# Mutating a minibinder against a bacterial TIGR00725 family protein

Target sequence: MTHQIPDIGRRSGIIGIVGGSTADERTLALAEEMGAGVAAMGCILVTGGGGGVMRAASKGAFLAGGLVVGILPNEKNRPLQGYPNEYVHIPIFTGMSDARNAVIVRTSDVIVALKGSFGAISEVALALKAGTPVISLASPAYDAIGSGSGYISVDTVQEALAVAENILARP

Starting binder sequence: SRFLFSDDMSPELQKRVVVVLLVIAKYRAQRADSDDDGDDDAEARARRIEELFRDAERRVAEMTPEEAVAYALQ

In silico complex, binder last:
Amino acid sequence: MTHQIPDIGRRSGIIGIVGGSTADERTLALAEEMGAGVAAMGCILVTGGGGGVMRAASKGAFLAGGLVVGILPNEKNRPLQGYPNEYVHIPIFTGMSDARNAVIVRTSDVIVALKGSFGAISEVALALKAGTPVISLASPAYDAIGSGSGYISVDTVQEALAVAENILARP
Amino acid sequence: SRFLFSDDMSPELQKRVVVVLLVIAKYRAQRADSDDDGDDDAEARARRIEELFRDAERRVAEMTPEEAVAYALQ
């Protein structure tokens, strides 16, 4: 029996995935699986457009037939090594450096956060302050700053997708 | 510019991309005019970007997707 995405709960959604620009194999596998899940939901994937978690999530979504947007730190005429990664369909060259993290957070309906550095922690903190829901995927370090109904910690991609779908179904 | 709006993107998502582009353009313009670029902290930048999003969303909400794209390309 095949599962179908309910029409009433389906809308044009944007899911941001944040995490380290380098990562261990487990985190990269989770990122790729999560990206594929975003695509299967019919949602657009947004990342910072670089390596590590960003590239793995982009790969998962790309291979699953989804649309991948990268919100890049550099200007188009000032290339930055590794930006965009090869799985980004729509590169948006912001020229905003780290300030672009606020754009990623604000444009996303949901942020899924995987293991990362201080940059990823900053994005989680920005999301919580802005009222953007955060799903921590297998990343308990974020529990230190996560609180309230806008923060949900899960261990699996399946759990993360279920939570994201529930959030996107809200009016 | 037209390559940013693929056929896979619903009209609603196209307007959301326009909002992002407007925010980026406005943010960069404001930074170019500011004498105090070095004084802003990360929280101040985040607040400024949030305000830009709210303004852009309000402006674009009145438009069809076609009008929003045309507005962004002015």

All structures and outcomes here are computed predictions, not experimental measurements.

## 1. L13K/R16E/E50S

Does the binder's L13K/R16E/E50S mutant hold the target more tightly than the starting design?

Prediction: Seemingly not; its grip loosens, and the start remains the running best. In the original first helix, L13 rests against target I14 and I44, while R16 touches I14, hydrogen-bonds to the T107 backbone and pairs with D109. In the second helix, E50 pairs with target R106. The mutant cannot be placed reliably. Putting an acid near D109 may hurt, but the mutations' effects cannot be separated.

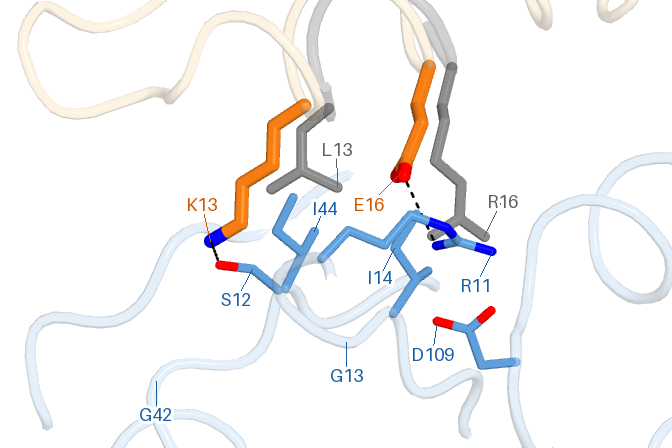
L13K and R16E near target I14, I44 and D109, with old side chains gray, new ones orange and target residues blue. Here and below, any dashes link polar atoms that lie close in one sampled model; the description keeps to bonds found in a majority of the models.

## 2. E57Q

Does E57Q disrupt the binder's association with the target?

Prediction: Yes, association is disrupted. E57, in the second helix, forms a salt bridge with target R106. Glutamine is similar in size but uncharged, and the mutant's position becomes uncertain, suggesting that the charge matters.

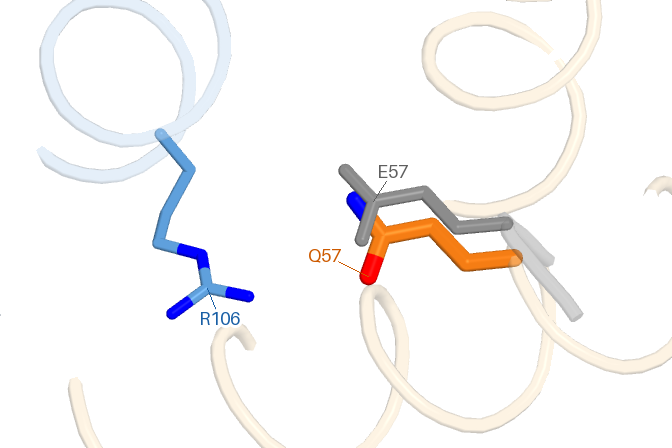
E57Q beside target R106.

## 3. A46V

Verdict on A46V?

Prediction: Detrimental. A46, in the second helix, only grazes target A102 and L126. With valine, no dependable binding arrangement emerges. Its branching next to the backbone suits helices less well than alanine does, but the contacts do not establish a cause.

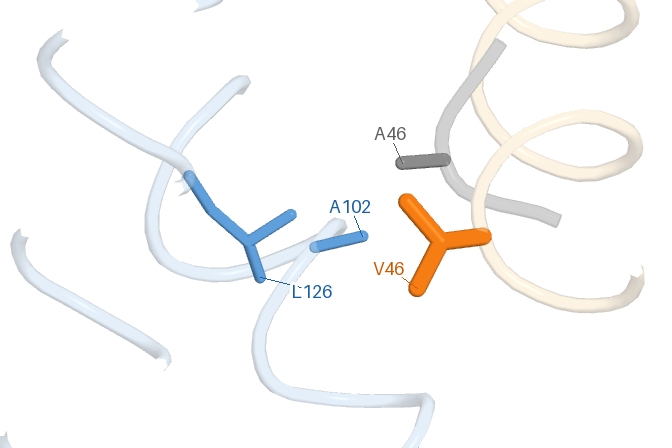
A46V near target A102 and L126.

## 4. V17L

Relative to the running best, is V17L a tighter or a looser binder?

Prediction: Tighter, so V17L is carried forward. Neither side chain at this first-helix position touches the target consistently, and binder I24 and Y27 lose contact with target M96 and A99, respectively. The contacts do not explain the gain; leucine's greater preference for helices might.

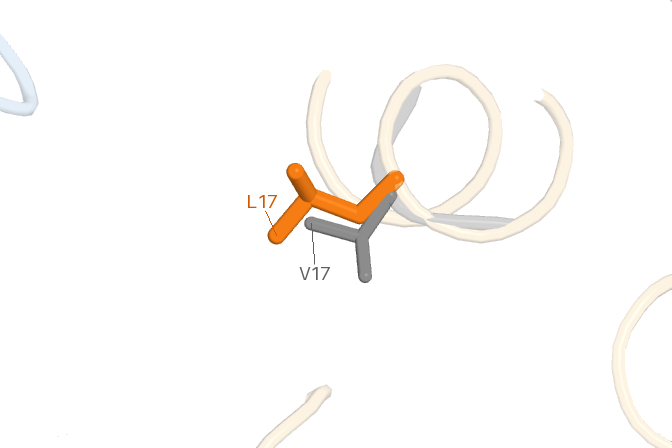
V17L, with no target residue close enough to be drawn.

## 5. E57Q

What is E57Q likely to do to binding now that V17L is present?

Prediction: Likely diminish it. This time the mutant can be placed, and Q57 merely brushes target R106 where E57 forms a salt bridge. A neutral amide appears to be a poor substitute for the acid in either background.

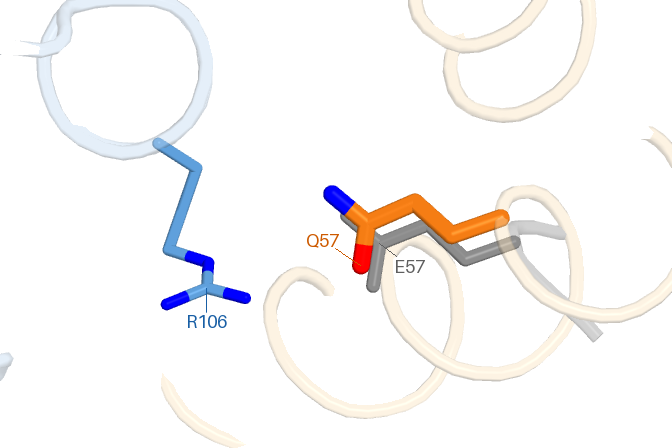
E57Q next to target R106.

## 6. R16K/D39E/R54D

Is R16K/D39E/R54D a neutral change as far as binding goes?

Prediction: No, it is detrimental. Binder R16 engages target I14, T107 and D109, loop residue D39 has no lasting contact, and R54 in the second helix grazes target R106. The mutant's placement is unresolved. Lysine keeps the charge at 16 but lacks arginine's broad hydrogen-bonding group, a possible cause that this combination cannot isolate.

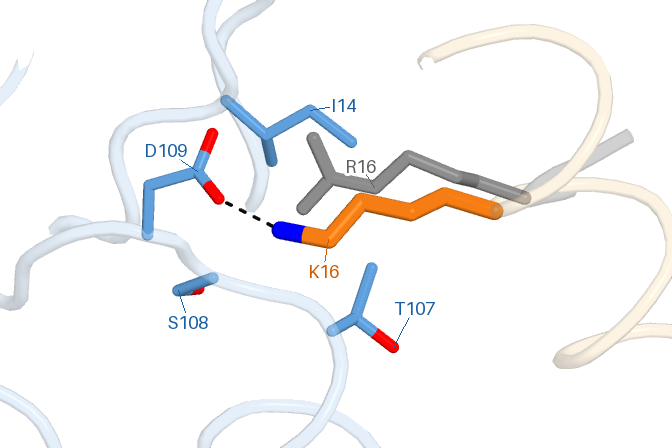
R16K near target I14, T107 and D109.

## 7. E57P

Does the E57P mutant hold on to the target more tightly?

Prediction: Seemingly not; its grip loosens, and the modelled complex is unreliable. Like glutamine, proline removes the charge that pairs with target R106. It also lacks a backbone NH and may distort the binder's second helix.

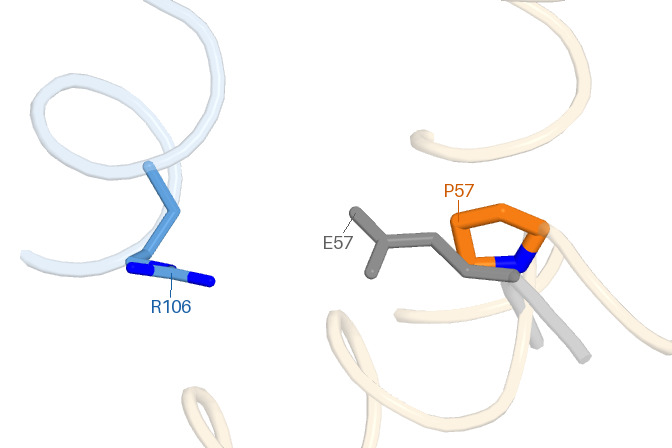
E57P beside target R106.

## 8. S10R

Does S10R disrupt association with the target?

Prediction: No, association is promoted, and S10R joins the running best. S10, in the loop before the binder's first helix, makes no persistent contact. Arginine reaches G9 and R10 in a target loop. The benefit probably comes from its length, since the target's arginine offers no opposite charge.

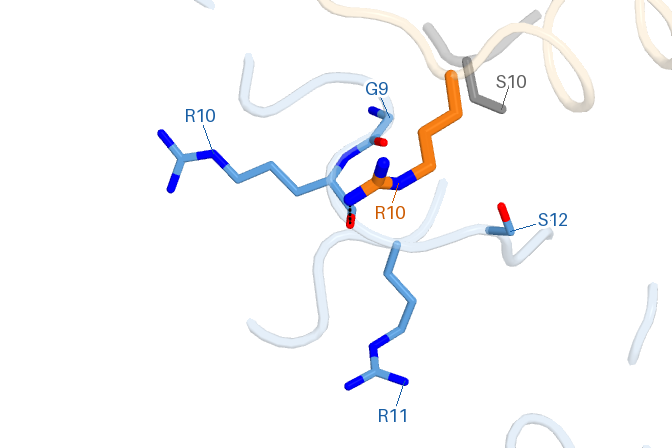
Binder mutation S10R beside target G9, R10, R11 and S12.

## 9. F53Q

Verdict on F53Q?

Prediction: Strongly detrimental. F53, in the second helix, lies against target V103 and R106, and the glutamine mutant finds no convincing position. An aromatic ring can cover both a valine and the flank of an arginine, which a smaller, polar amide probably cannot.

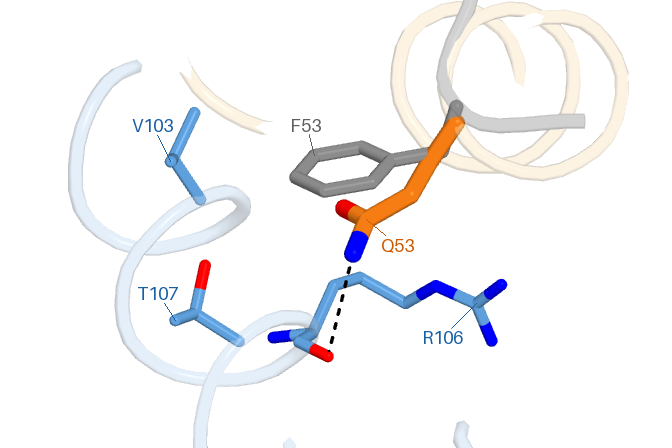
F53Q near target V103, R106 and T107.

## 10. I24V

Relative to the running best, is I24V a tighter or a looser binder?

Prediction: Tighter, and I24V is kept. In the first helix, I24 touches target T94, whereas valine touches I92 as well. Binder V20 gains contact with target T107, although binder R28 loses its salt bridge to target E75. The smaller side chain may let the helix settle more snugly.

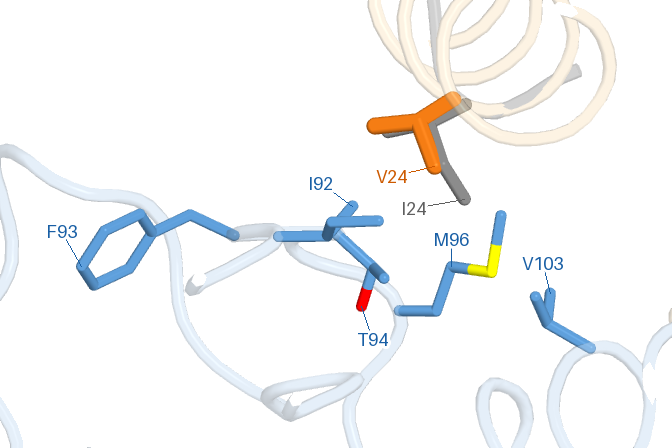
I24V among target I92, F93, T94 and M96.

## 11. R28Q/A46I/R54D

What is R28Q/A46I/R54D likely to do to binding?

Prediction: Likely enhance it, so all three mutations are carried forward. Where R28 only skims target F93 and T94, Q28 hydrogen-bonds to their backbone. I46 meets target A102, where A46 has no steady contact. D54 replaces a like charge beside target R106 with a salt bridge. Meanwhile, binder E50 loses its packing and pairing with R106, and binder V20 leaves target T107.

No single mutation can take the credit. R54D also appears in the weaker mutant 6, and I46's presence here shows that mutant 3 does not rule out branched side chains at 46.

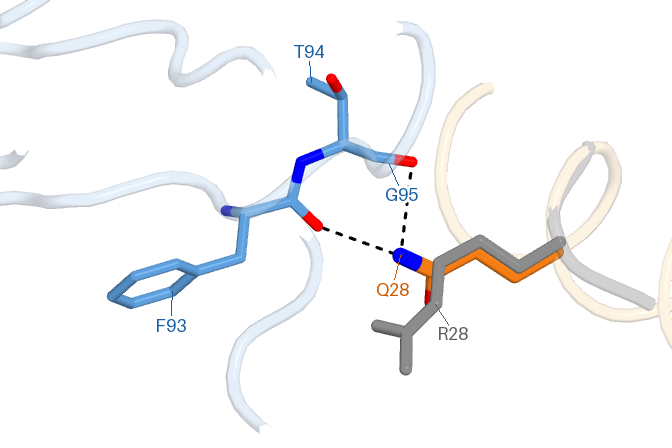
R28Q beside target F93, T94 and G95.

## 12. A42T

Is A42T a neutral change as far as binding goes?

Prediction: Yes, neutral, and the running best keeps A42. Neither alanine nor threonine at this second-helix position contacts the target steadily, so the added hydroxyl apparently finds no partner there.

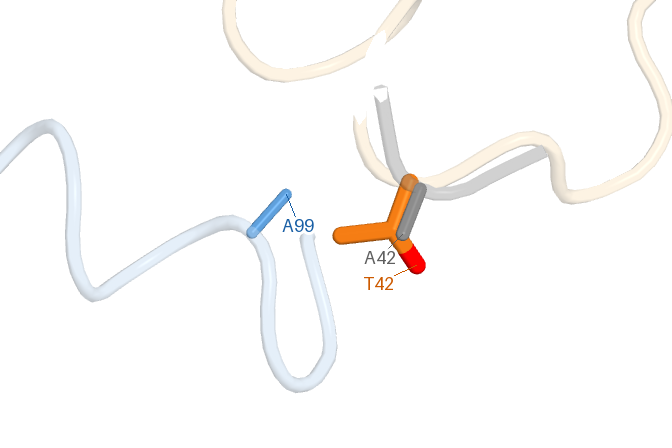
A42T near target A99.

## 13. R10P/L17F/V20K

Does the R10P/L17F/V20K mutant hold on to the target more tightly?

Prediction: Seemingly not; its grip loosens greatly. Binder R10 now rests against target S12, a contact that proline gives up. L17 grazes target I44, while F17 reaches I14 and V69. K20 touches target T107 instead of V20's partner I92, and binder I46 loses target A102. Crowding by the ring or a charge on a hydrophobic surface could contribute, but neither is tested alone.

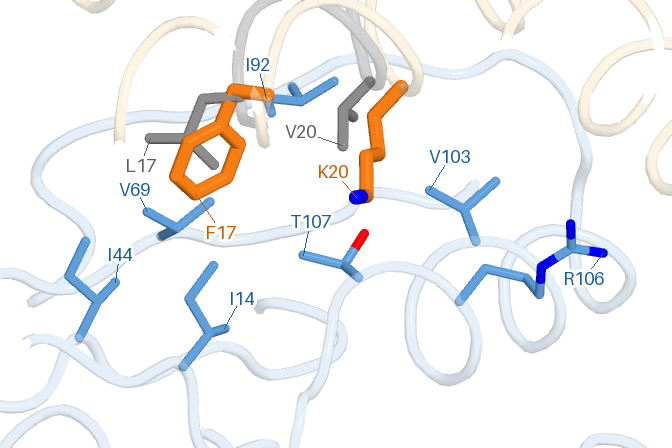
L17F and V20K near target I14, I44, V69, I92 and T107.

## 14. R45L

Does R45L disrupt association with the target?

Prediction: No, association is essentially unaffected, and R45 stays. Arginine and leucine both lean on target A99 from the second helix, suggesting that this contact uses the side chain's hydrocarbon portion and needs no charge.

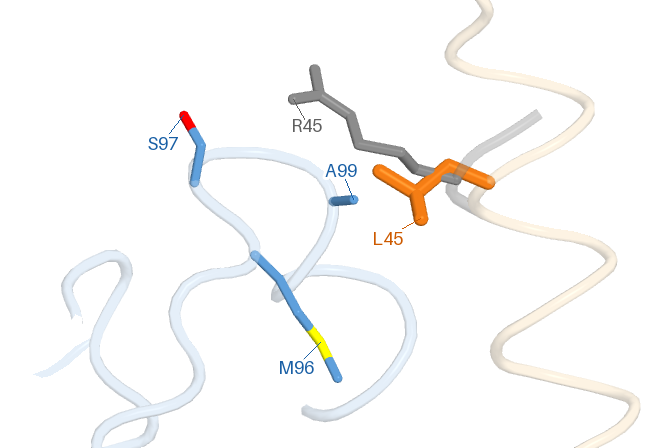
R45L near target M96, S97 and A99.

## 15. M9G

Verdict on M9G?

Prediction: Neutral, so the running best is unchanged. Glycine removes this loop residue's faint contact with target L67. Elsewhere, binder R10 gains a hydrogen bond to the backbone of target G42, and binder V20 meets target V103. These gains may offset the loss, or all the changes may simply be minor.

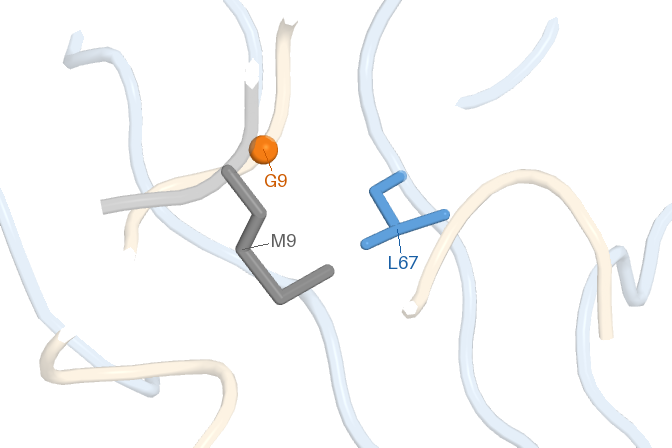
M9G near target L67.

## 16. F3W/L17Q/E50I

Relative to the running best, is F3W/L17Q/E50I a tighter or a looser binder?

Prediction: Looser, and it is set aside. F3, in the binder's opening loop, covers target L67 and I90, but the larger tryptophan makes no stable contact. Q17 loses leucine's light touch on target I44, while I50, like E50, only brushes target R106 and L126. Binder V20 gains target V103, but binder L21 and I46 lose target I92 and A102, respectively. Reduced hydrophobic packing is a plausible cause, though it cannot be assigned to one mutation.

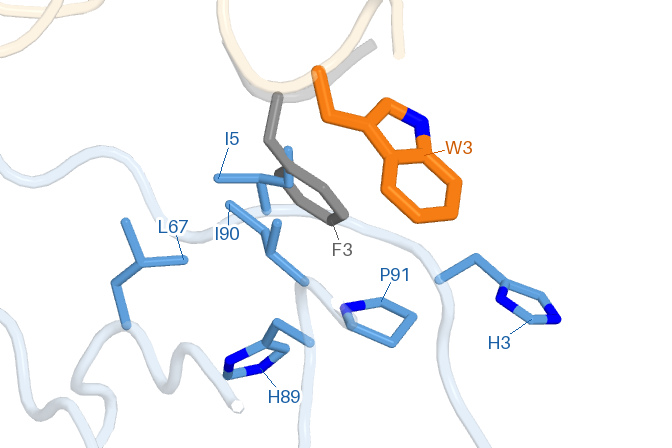
F3W near target L67, H89, I90 and P91.

## 17. R31H

What is R31H likely to do to binding?

Prediction: Likely little or nothing, and R31 is retained. From the first helix, R31 forms a salt bridge with target E75 and a hydrogen bond to the G95 backbone. The shorter, mostly uncharged histidine keeps neither. The contacts do not explain this tolerance, although polar interactions can yield little net gain when water competes for them.

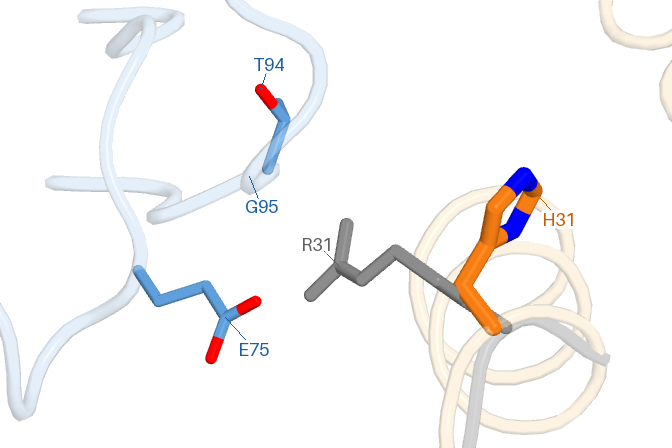
R31H near target E75, T94 and G95.

## 18. L13D

Is L13D a neutral change as far as binding goes?

Prediction: Yes, about neutral, and L13 stays. Leucine touches target I14 and I44, while aspartate keeps only I44. Tolerating an acid beside hydrophobic residues is surprising, and suggests that position 13 is less demanding than its contacts imply.

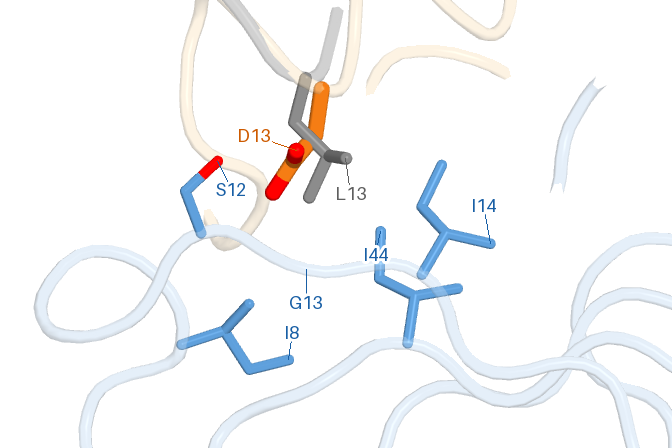
L13D near target S12, I14 and I44.

## The best design

The best design overall is mutant 11, carrying S10R/V17L/I24V/R28Q/A46I/R54D. It is predicted to bind far better than the start, with a confidently modelled interface.

Final binder sequence: SRFLFSDDMRPELQKRLVVVLLVVAKYQAQRADSDDDGDDDAEARIRRIEELFDDAERRVAEMTPEEAVAYALQ

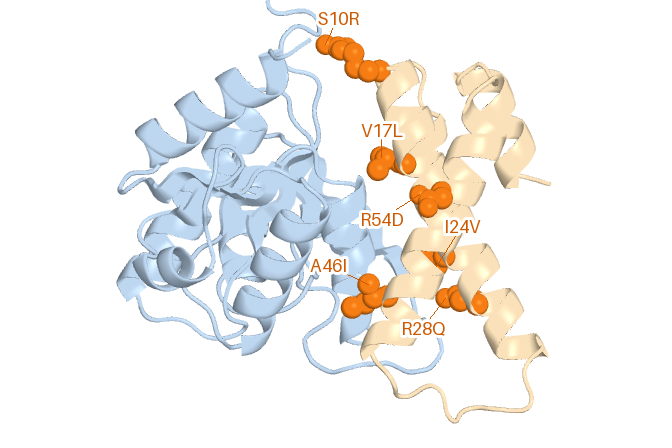
The final complex, with the target pale blue, the binder pale orange and side chains that differ from the start as orange spheres.

## What this target wants

The predictions most clearly favor a binder whose second helix engages target V103 and R106, with an aromatic ring at 53 and an acid at 57. D54 also pairs with R106, and hydrophobic I46 and I49 cover target A102 and the nearby M96 and A99, although these binder residues are not tested alone.

In the first helix, the predictions favor leucine over valine at 17 and compact valine at 24, near target I92 and T94. Binder V20 and L21 add hydrophobic contact with I92. The best design also keeps R16 against target T107 and D109, and uses Q28 to hydrogen-bond to the target backbone. In the opening loop, a long arginine at 10 is favored, and F3 covers target L67 and I90. Binder positions 9, 13, 31, 42 and 45 each tolerate the one substitution tested alone.

The predictions argue against glutamine at 53, glutamine or proline at 57, and valine alone at 46. Replacing R16, enlarging F3, putting phenylalanine or glutamine at 17, or placing a charge at 20 also calls for caution, though that evidence comes only from combined mutations.